A glycine sits at the very end of this target, closing the double-glycine tail typical of MoaD sulfur-carrier proteins. The target was a MoaD family protein from Thermoprotei, and the binder was a nanobody, numbered here sequentially along its chain. All structures and binding effects below were computed, and none was measured.

Target sequence: MNRSVKVKIKVYMTLPETLGWKEKIIELPRDKSTFRDLLDKLEDIKKIKDDLEKKGWRLIILVNGKHIEFLNGMDTVLNDGDEIAIFPPAAGG

Starting nanobody: QVQLQESGGGLVQAGGSLRLSCAVSGITISDYHMYWYRQAPGKQRELVAIIMDAGMTLYADSAKGRFTISRDNTKNTVYLQMDNLKPEDTAVYYCNANSYLGNYWGQGTQVTVSS

Structure prediction before any mutation:
């Protein structure tokens, strides 16, 4: 029996205005359930992340409150019920 | 010019404490997410702690409960209080500032924990 995982994504601060949404639930096949696989279904986030990184700027990405760099980065395996929080780079004054 | 200068490293016995400082000039630290990274010889650099521009703090599991990131905006300085140090904490520690305004790194400060 194949199972899928459902993850909730919330975007914060200036991101809702840029993206046109605050929150989504995304379903992933269990065998394609990494953060990379999630971004493949979120082309708007993927583009923003890639564009920022070309300039040396980084989003803050949390999986259940833990920064993704504390896990396996893009290859972090996601589980059913996981909550992803995405924050923009600091905007400054 | 932007400058991040780490200090406070040194040699300490296991179980001891150190307080690292990252003194910053040329930018205002409250406009940035401020990071501490560390790199041990022969290992990849790893993230230790973050204080976000709004003040939220995040920690690696290896640091949680032992290390505390903080800042003093009036001195434009970020701190890493490191308690109950272990030989595994031996590394060069780097301060990083990142925002839409820029991405800046310090030169690092050596922490050596002897058993």
């Amino acid at each position: 029996m194949n199972r899928s995982v459902k993850v909730k994504i919330k975007v914060y601060m200036t991101l809702p205005e840029t993206l046109g949404w605050k929150e989504k639930i995304i379903e992933l096949p269990r065998d394609k359930s990494t953060f990379r696989d999630l971004l493949d279904k979120l082309e708007d986030i993927k583009k923003i992340k890639d564009d920022l990184e070309k300039k040396g700027w980084r989003l803050i990405i949390l999986v259940n409150g833990k920064h993704i760099e504390f896990l396996n980065g893009m290859d972090t395996v996601l589980n059913d019920g996981d909550e992803i929080a995405i924050f923009p780079p600091a905007a400054g004054g | 010019q932007v400058q991040l200068q780490e200090s406070g490293g040194g040699l300490v016995q296991a179980g001891g404490s150190l307080r690292l400082s990252c003194a910053v000039s040329g930018i205002t630290i409250s406009d940035y997410h401020m990071y501490w990274y560390r790199q041990a010889p022969g290992k990849q650099r790893e993230l230790v702690a973050i204080i976000m521009d709004a003040g939220m703090t995040l920690y690696a599991d290896s640091a949680k409960g032992r290390f505390t990131i903080s800042r003093d905006n009036t001195k434009n300085t970020v701190y890493l209080q490191m308690d109950n140090l272990k030989p595994e904490d031996t590394a060069v520690y780097y301060c990083n500032a990142n925002s839409y305004l820029g991405n800046y790194w310090g030169q690092g400060t050596q922490v050596t924990v002897s058993s």

In the starting model, the target's tail, P88 to G93, lay against CDR1 and CDR3. Binder H33 hydrogen-bonded to its backbone, while binder Y100 packed among target L52, W57, P89 and A91. CDR2 covered the target's strand residues I60, L62 and F87, and the framework reached target K66, H67, E69 and F70. This design was the first baseline, and each new one was compared with the best so far.

With D31N in CDR1 and N98Q in CDR3, the target was predicted to find the binder a looser partner. N31 stayed against target G92, trading a hydrogen bond to G93 for one to G92. N98 had bonded to the backbone of target G56 and R58, whereas the longer Q98 only grazed R58 and A90. Binder Y35 and N96 also lost R58, which new contacts from Y32 and L101 to G92 apparently did not make up for.

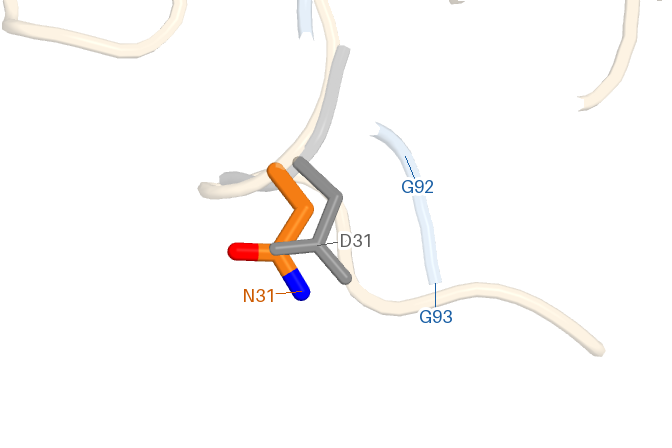
D31N beside target G92 and G93, with the old side chain in gray, the new one in orange and the target's residues in blue. Throughout, dashed lines are the polar contacts of just the one model drawn; the discussion ignores those that don't recur across predictions.

For the L58I variant, predicted affinity fell sharply. This CDR2 leucine had packed against target L62, and with isoleucine no reliable binding pose emerged. The two are equally large and hydrophobic, so the position of the branch probably mattered.

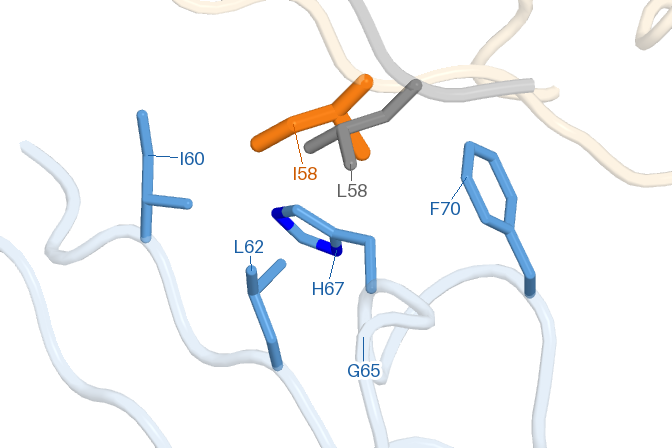
L58I with target I60, L62, G65, H67 and F70.

At a glance, Y100F with G102W, both in CDR3, seemed to hurt modelled binding badly. Y100 had packed into the target's hydrophobic patch, and G102 had just brushed target W57. The variant could not be placed with confidence, and either the missing hydroxyl or the bulk added at a glycine could have been responsible.

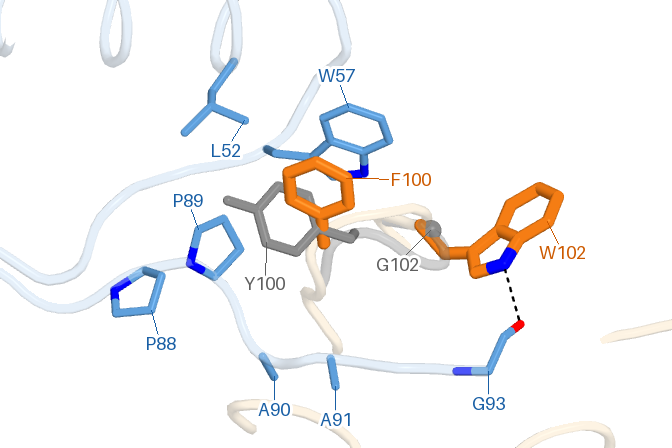
Y100F and G102W with target L52, W57, P88 to A91, and G93.

Were the binder to take on A54F in CDR2 and N103D in CDR3, the expected result would be improved binding. A54 had made no lasting contact, but phenylalanine reached target M13 and F87, a suitably nonpolar pair. N103 had rested on target G56, and aspartate formed a salt bridge with R58. Both changes made chemical sense, though their shares of the gain could not be separated. This design became the baseline.

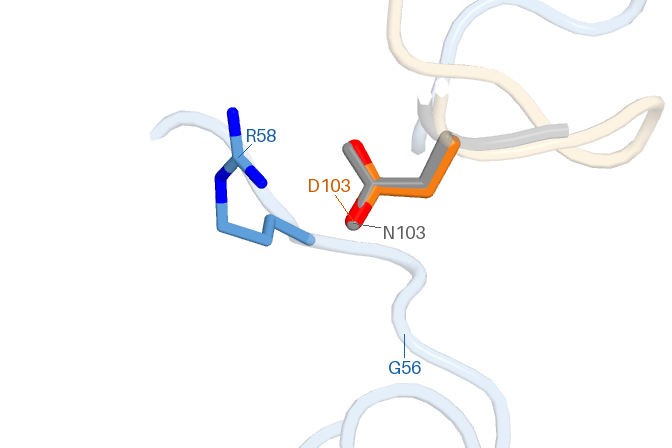
N103D with target G56 and R58.

The computed verdict on I50S in CDR2 was strongly unfavorable. I50 had packed against target H67, and the serine variant found no convincing pose. A small polar side chain presumably left a gap beside the histidine ring.

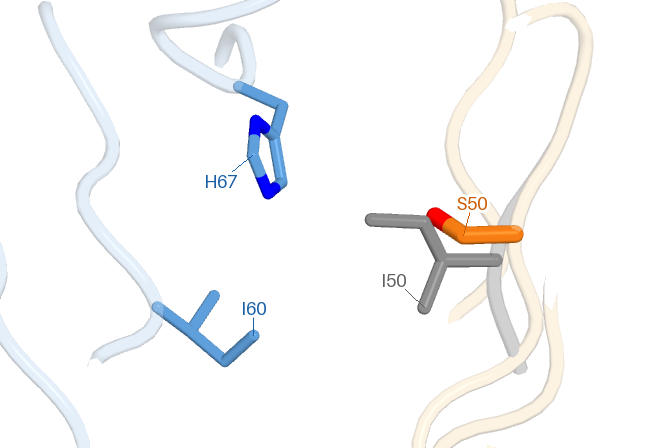
I50S with target I60 and H67.

After Y100E in CDR3, predicted binding was far worse than the baseline's. The tyrosine's packing on target L52, W57, P89 and A91 had no counterpart in the variant, which lacked a trustworthy pose. Burying a carboxylate among those nonpolar residues would likely be costly.

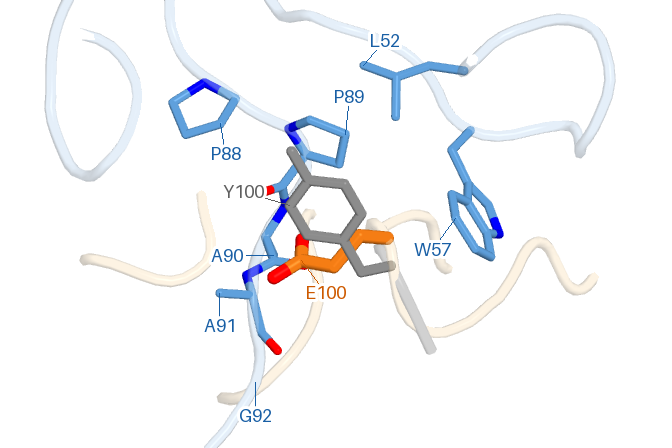
Y100E, laid onto the earlier design's pose, with target L52, W57 and P88 to G92.

Combining Y59V in CDR2 with Y100I made the binder a looser partner in the prediction. Position 59 only skimmed target F70 before and after. I100 kept W57, P89, A91 and the backbone bond to A90, and added a hydrogen bond to W57, but it no longer reached target L52. Binder M52 also lost target F87, while D31 gained a backbone bond to G92. The shorter reach at 100 was a plausible cause, though the valine could have contributed.

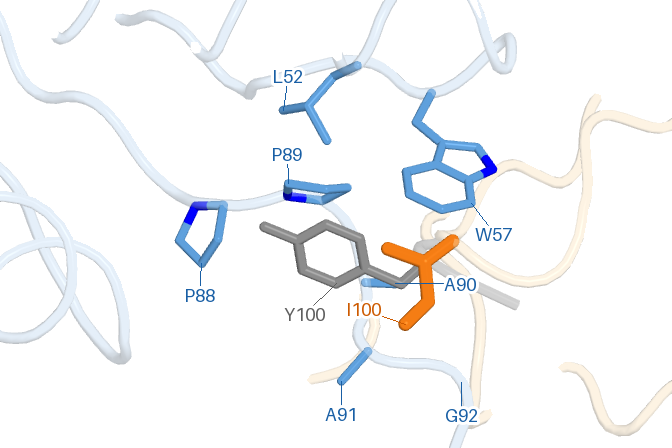
Y100I with target L52, W57 and P88 to G92.

With Y35K in CDR1 and Y59R in CDR2, computed affinity dropped steeply. Both tyrosines had made only marginal contact, Y35 with target R58 and I60, and Y59 with F70. No dependable pose remained. A lysine near R58 might have been repelled, but the contacts did not show which edit did the damage.

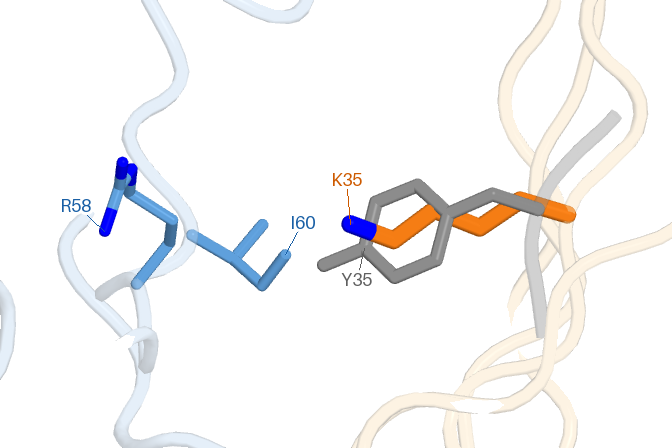
Y35K with target R58 and I60.

The CDR1 pair D31N and Y32F seemed binding-neutral in the model. N31 still packed on target G92 but lost the hydrogen bond to G93, and F32 grazed A90 just as Y32 had. Neither the charge at 31 nor the hydroxyl at 32 appeared essential, which cast suspicion on N98Q in the first design. The baseline stayed as it was.

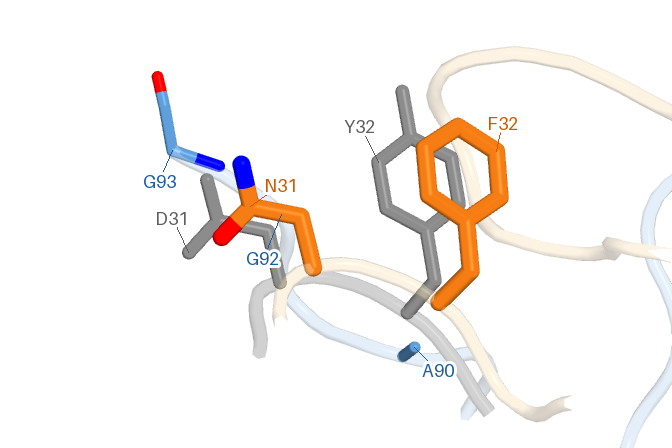
D31N and Y32F with target A90, G92 and G93.

Putting L101T into CDR3 was predicted to improve binding. Leucine had hardly met target A91 and G92, whereas threonine packed on G92 and hydrogen-bonded to the backbone of G93. Glycines offer little but backbone, which probably suited a short polar partner.

The neighbors adjusted too. Binder D31 switched its bond from G93 to G92, Y32 settled on G92, Y100 exchanged A91 for P88, and S99 lost its bond to W57. The new baseline carried A54F, L101T and N103D.

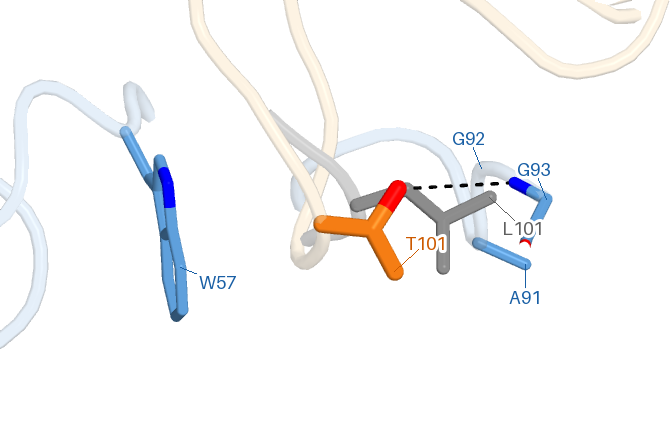
L101T with target W57, A91, G92 and G93.

Y35P in CDR1 was judged highly unfavorable for modelled binding. In this baseline Y35 packed on target R58, and the proline variant yielded no credible pose. Proline removed the ring and also a backbone NH from a strand of the nanobody, so the fold itself may have suffered.

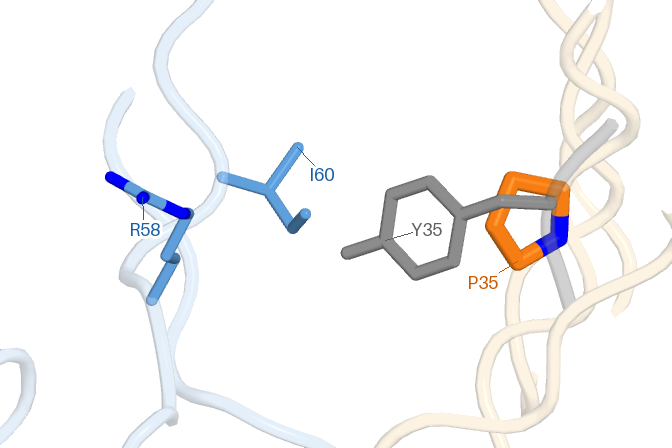
Y35P with target R58 and I60.

Binding after L58F in CDR2 was expected to be much weaker than the baseline's. L58 by now touched both target L62 and F70, and phenylalanine kept both. Farther away, binder T101 lost its bond to G93 and S99 regained its bond to W57. The larger ring may have shifted the binder, but these contacts did not explain so large a loss.

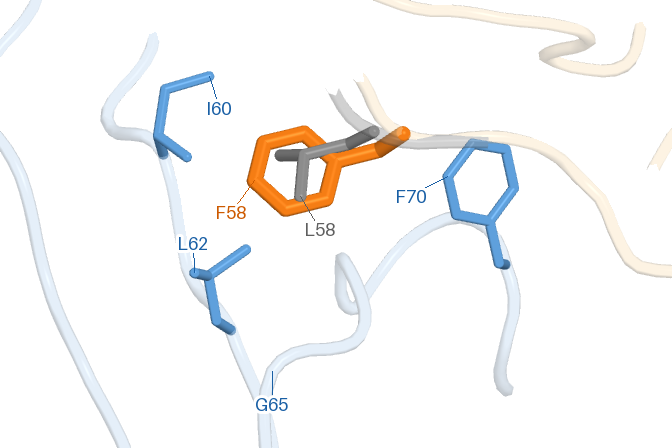
L58F with target I60, L62, G65 and F70.

Given Y35L, the target was predicted to hold the binder far more loosely. The packing on target R58 gave way to a model with no well-defined pose. Since leucine suits a strand, this result suggested that the tyrosine side chain itself mattered, perhaps as a flat surface for the arginine.

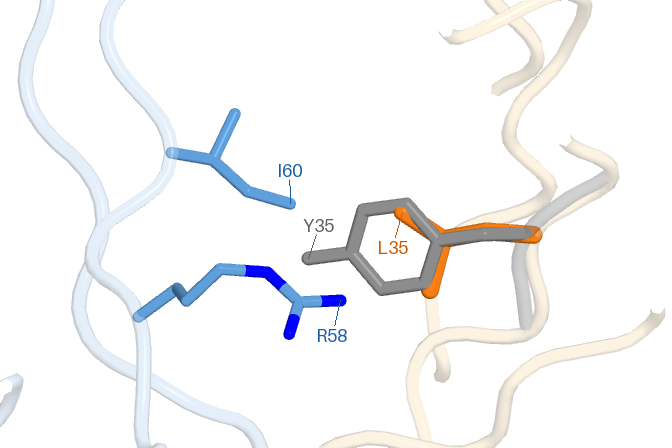
Y35L, laid onto the earlier design's pose, with target R58 and I60.

For N98Q alone, predicted affinity fell a long way. This time glutamine kept the hydrogen bonds to the backbone of target G56 and R58, but it packed on W57 instead of R58. Binder Y35 lost R58, Y37 lost its bond to E69, and L58 lost F70. In both designs containing it, the extra methylene seemed to unsettle the packing around R58.

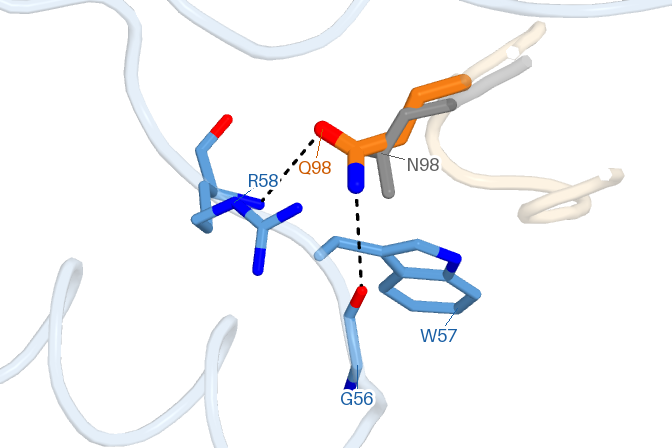
N98Q with target G56, W57 and R58.

Y32W in CDR1 together with D103E in CDR3 appeared very damaging to computed binding. W32 still packed on target G92, and E103 kept the salt bridge to R58 while losing G56. Binder Y35 gained I60 and Y37 bonded to R58, but T101 came off both G92 and G93. Either larger side chain could have disturbed that hold on the tail.

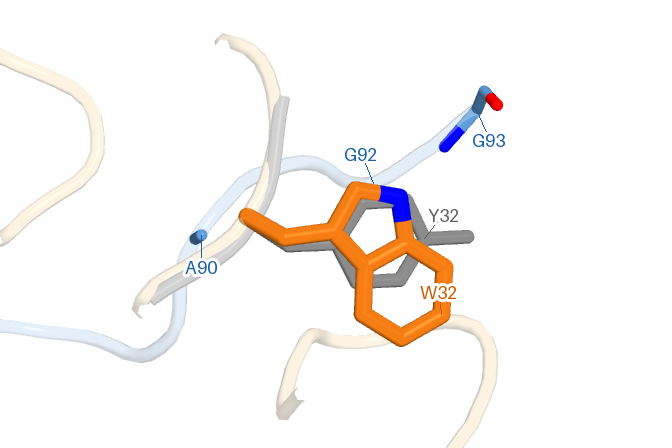
Y32W with target A90, G92 and G93.

Were the binder to carry L58S, a large loss of binding would be expected. Serine gave up the packing on target L62 and F70 for a hydrogen bond to the backbone of H67. Binder M52 moved from F87 to L62, Y100 lost P88, and Y37 bonded to R58. With isoleucine and phenylalanine also faring poorly, this spot seemed to need leucine's shape as well as its nonpolar character.

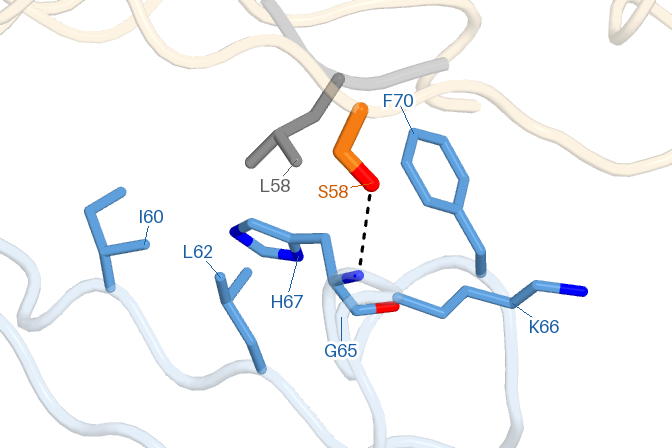
L58S with target I60, L62, G65, K66, H67 and F70.

The prediction for H33L in CDR1 with M56D in CDR2 was strongly unfavorable. H33 had packed on target I60, P89 and A90 and bonded to the backbone of P88 and A90, while M56 had only brushed L62. The variant had no pose that could be trusted. Leucine cannot make side-chain hydrogen bonds, making H33L the likelier cause, although the new charge near L62 was not tested separately.

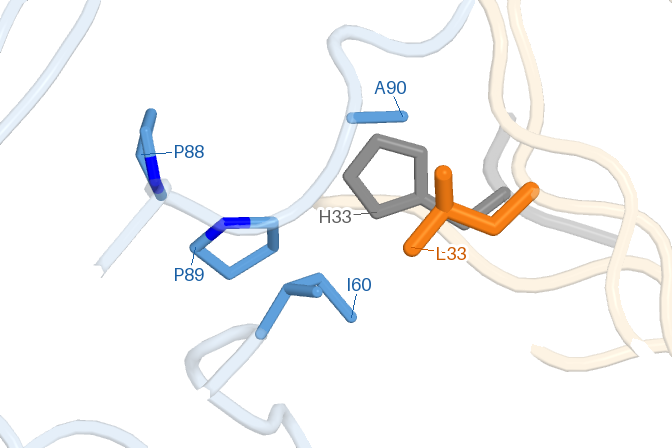
H33L with target I60, P88, P89 and A90.

Modelled binding after T101D in CDR3 was far below the baseline's. Aspartate kept both the packing on target G92 and the bond to G93, and binder S99 regained its bond to W57, so the contacts offered no explanation. One possibility was repulsion from the target's terminal carboxylate or from binder D31, which a neutral threonine would avoid.

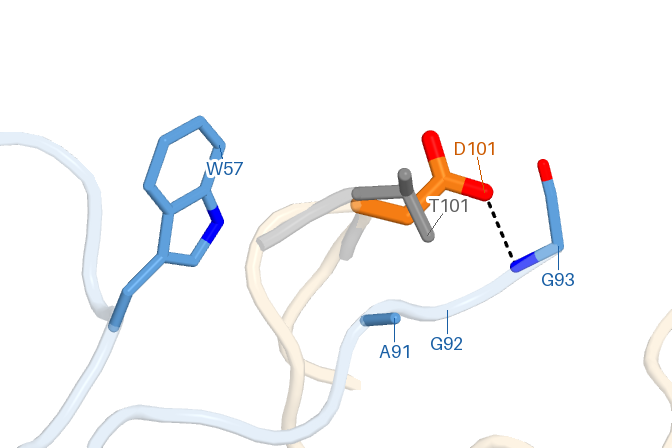
T101D with target W57, A91, G92 and G93.

With Y100L in CDR3, the binder was predicted to be a much looser partner. Leucine kept target W57, P89 and the backbone bond to A90, and picked up A91, but it lost L52 and P88. Binder T101 let go of G93, despite new contacts from Y35 to I60 and S99 to W57. Like isoleucine, leucine seemed too short to span the patch.

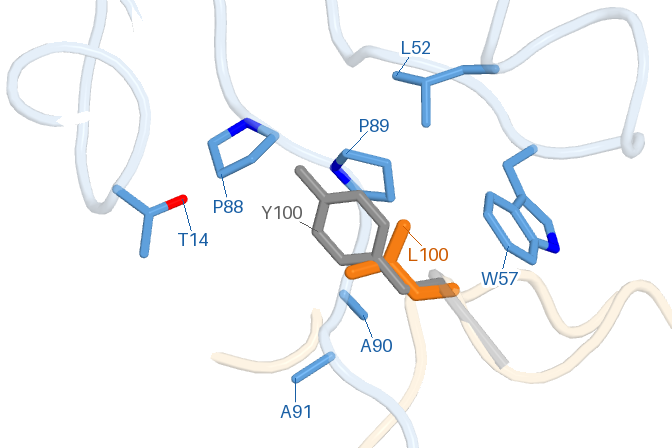
Y100L with target T14, L52, W57 and P88 to A91.

The best design overall was therefore the one carrying A54F, L101T and N103D. Its predicted binding was far better than that of the starting nanobody, though its interface was modelled with only moderate confidence.

Final nanobody: QVQLQESGGGLVQAGGSLRLSCAVSGITISDYHMYWYRQAPGKQRELVAIIMDFGMTLYADSAKGRFTISRDNTKNTVYLQMDNLKPEDTAVYYCNANSYTGDYWGQGTQVTVSS

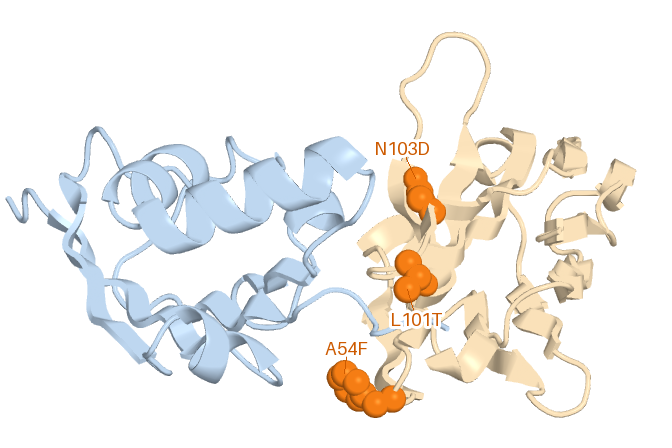
The whole final complex, with the target in pale blue, the binder in pale orange and the side chains that differ from the start as orange spheres.

Along the target's tail, the predictions favored a binder that hydrogen-bonds to backbone, with histidine at 33 and a small, neutral, polar threonine at 101. Beside these they favored tyrosine at 100, long enough to bridge target L52, W57 and the prolines. Around target R58 they favored tyrosine at 35, the short amide of asparagine at 98, and an aspartate at 103 for the salt bridge. Over the nonpolar face they favored isoleucine at 50 against H67, leucine at 58 against L62 and F70, and phenylalanine at 54 against M13 and F87, although the evidence for 54 and 103 came only as a pair.

Binder positions 31 and 32 tolerated conservative edits. What the predictions disfavored was a negative charge at 100 or 101, an aliphatic residue at 100, serine at 50 or 58, and any of the tested replacements for Y35. Even a shifted branch at 58 or one extra methylene at 98 was costly, while the predicted gains came at positions that had been making little contact.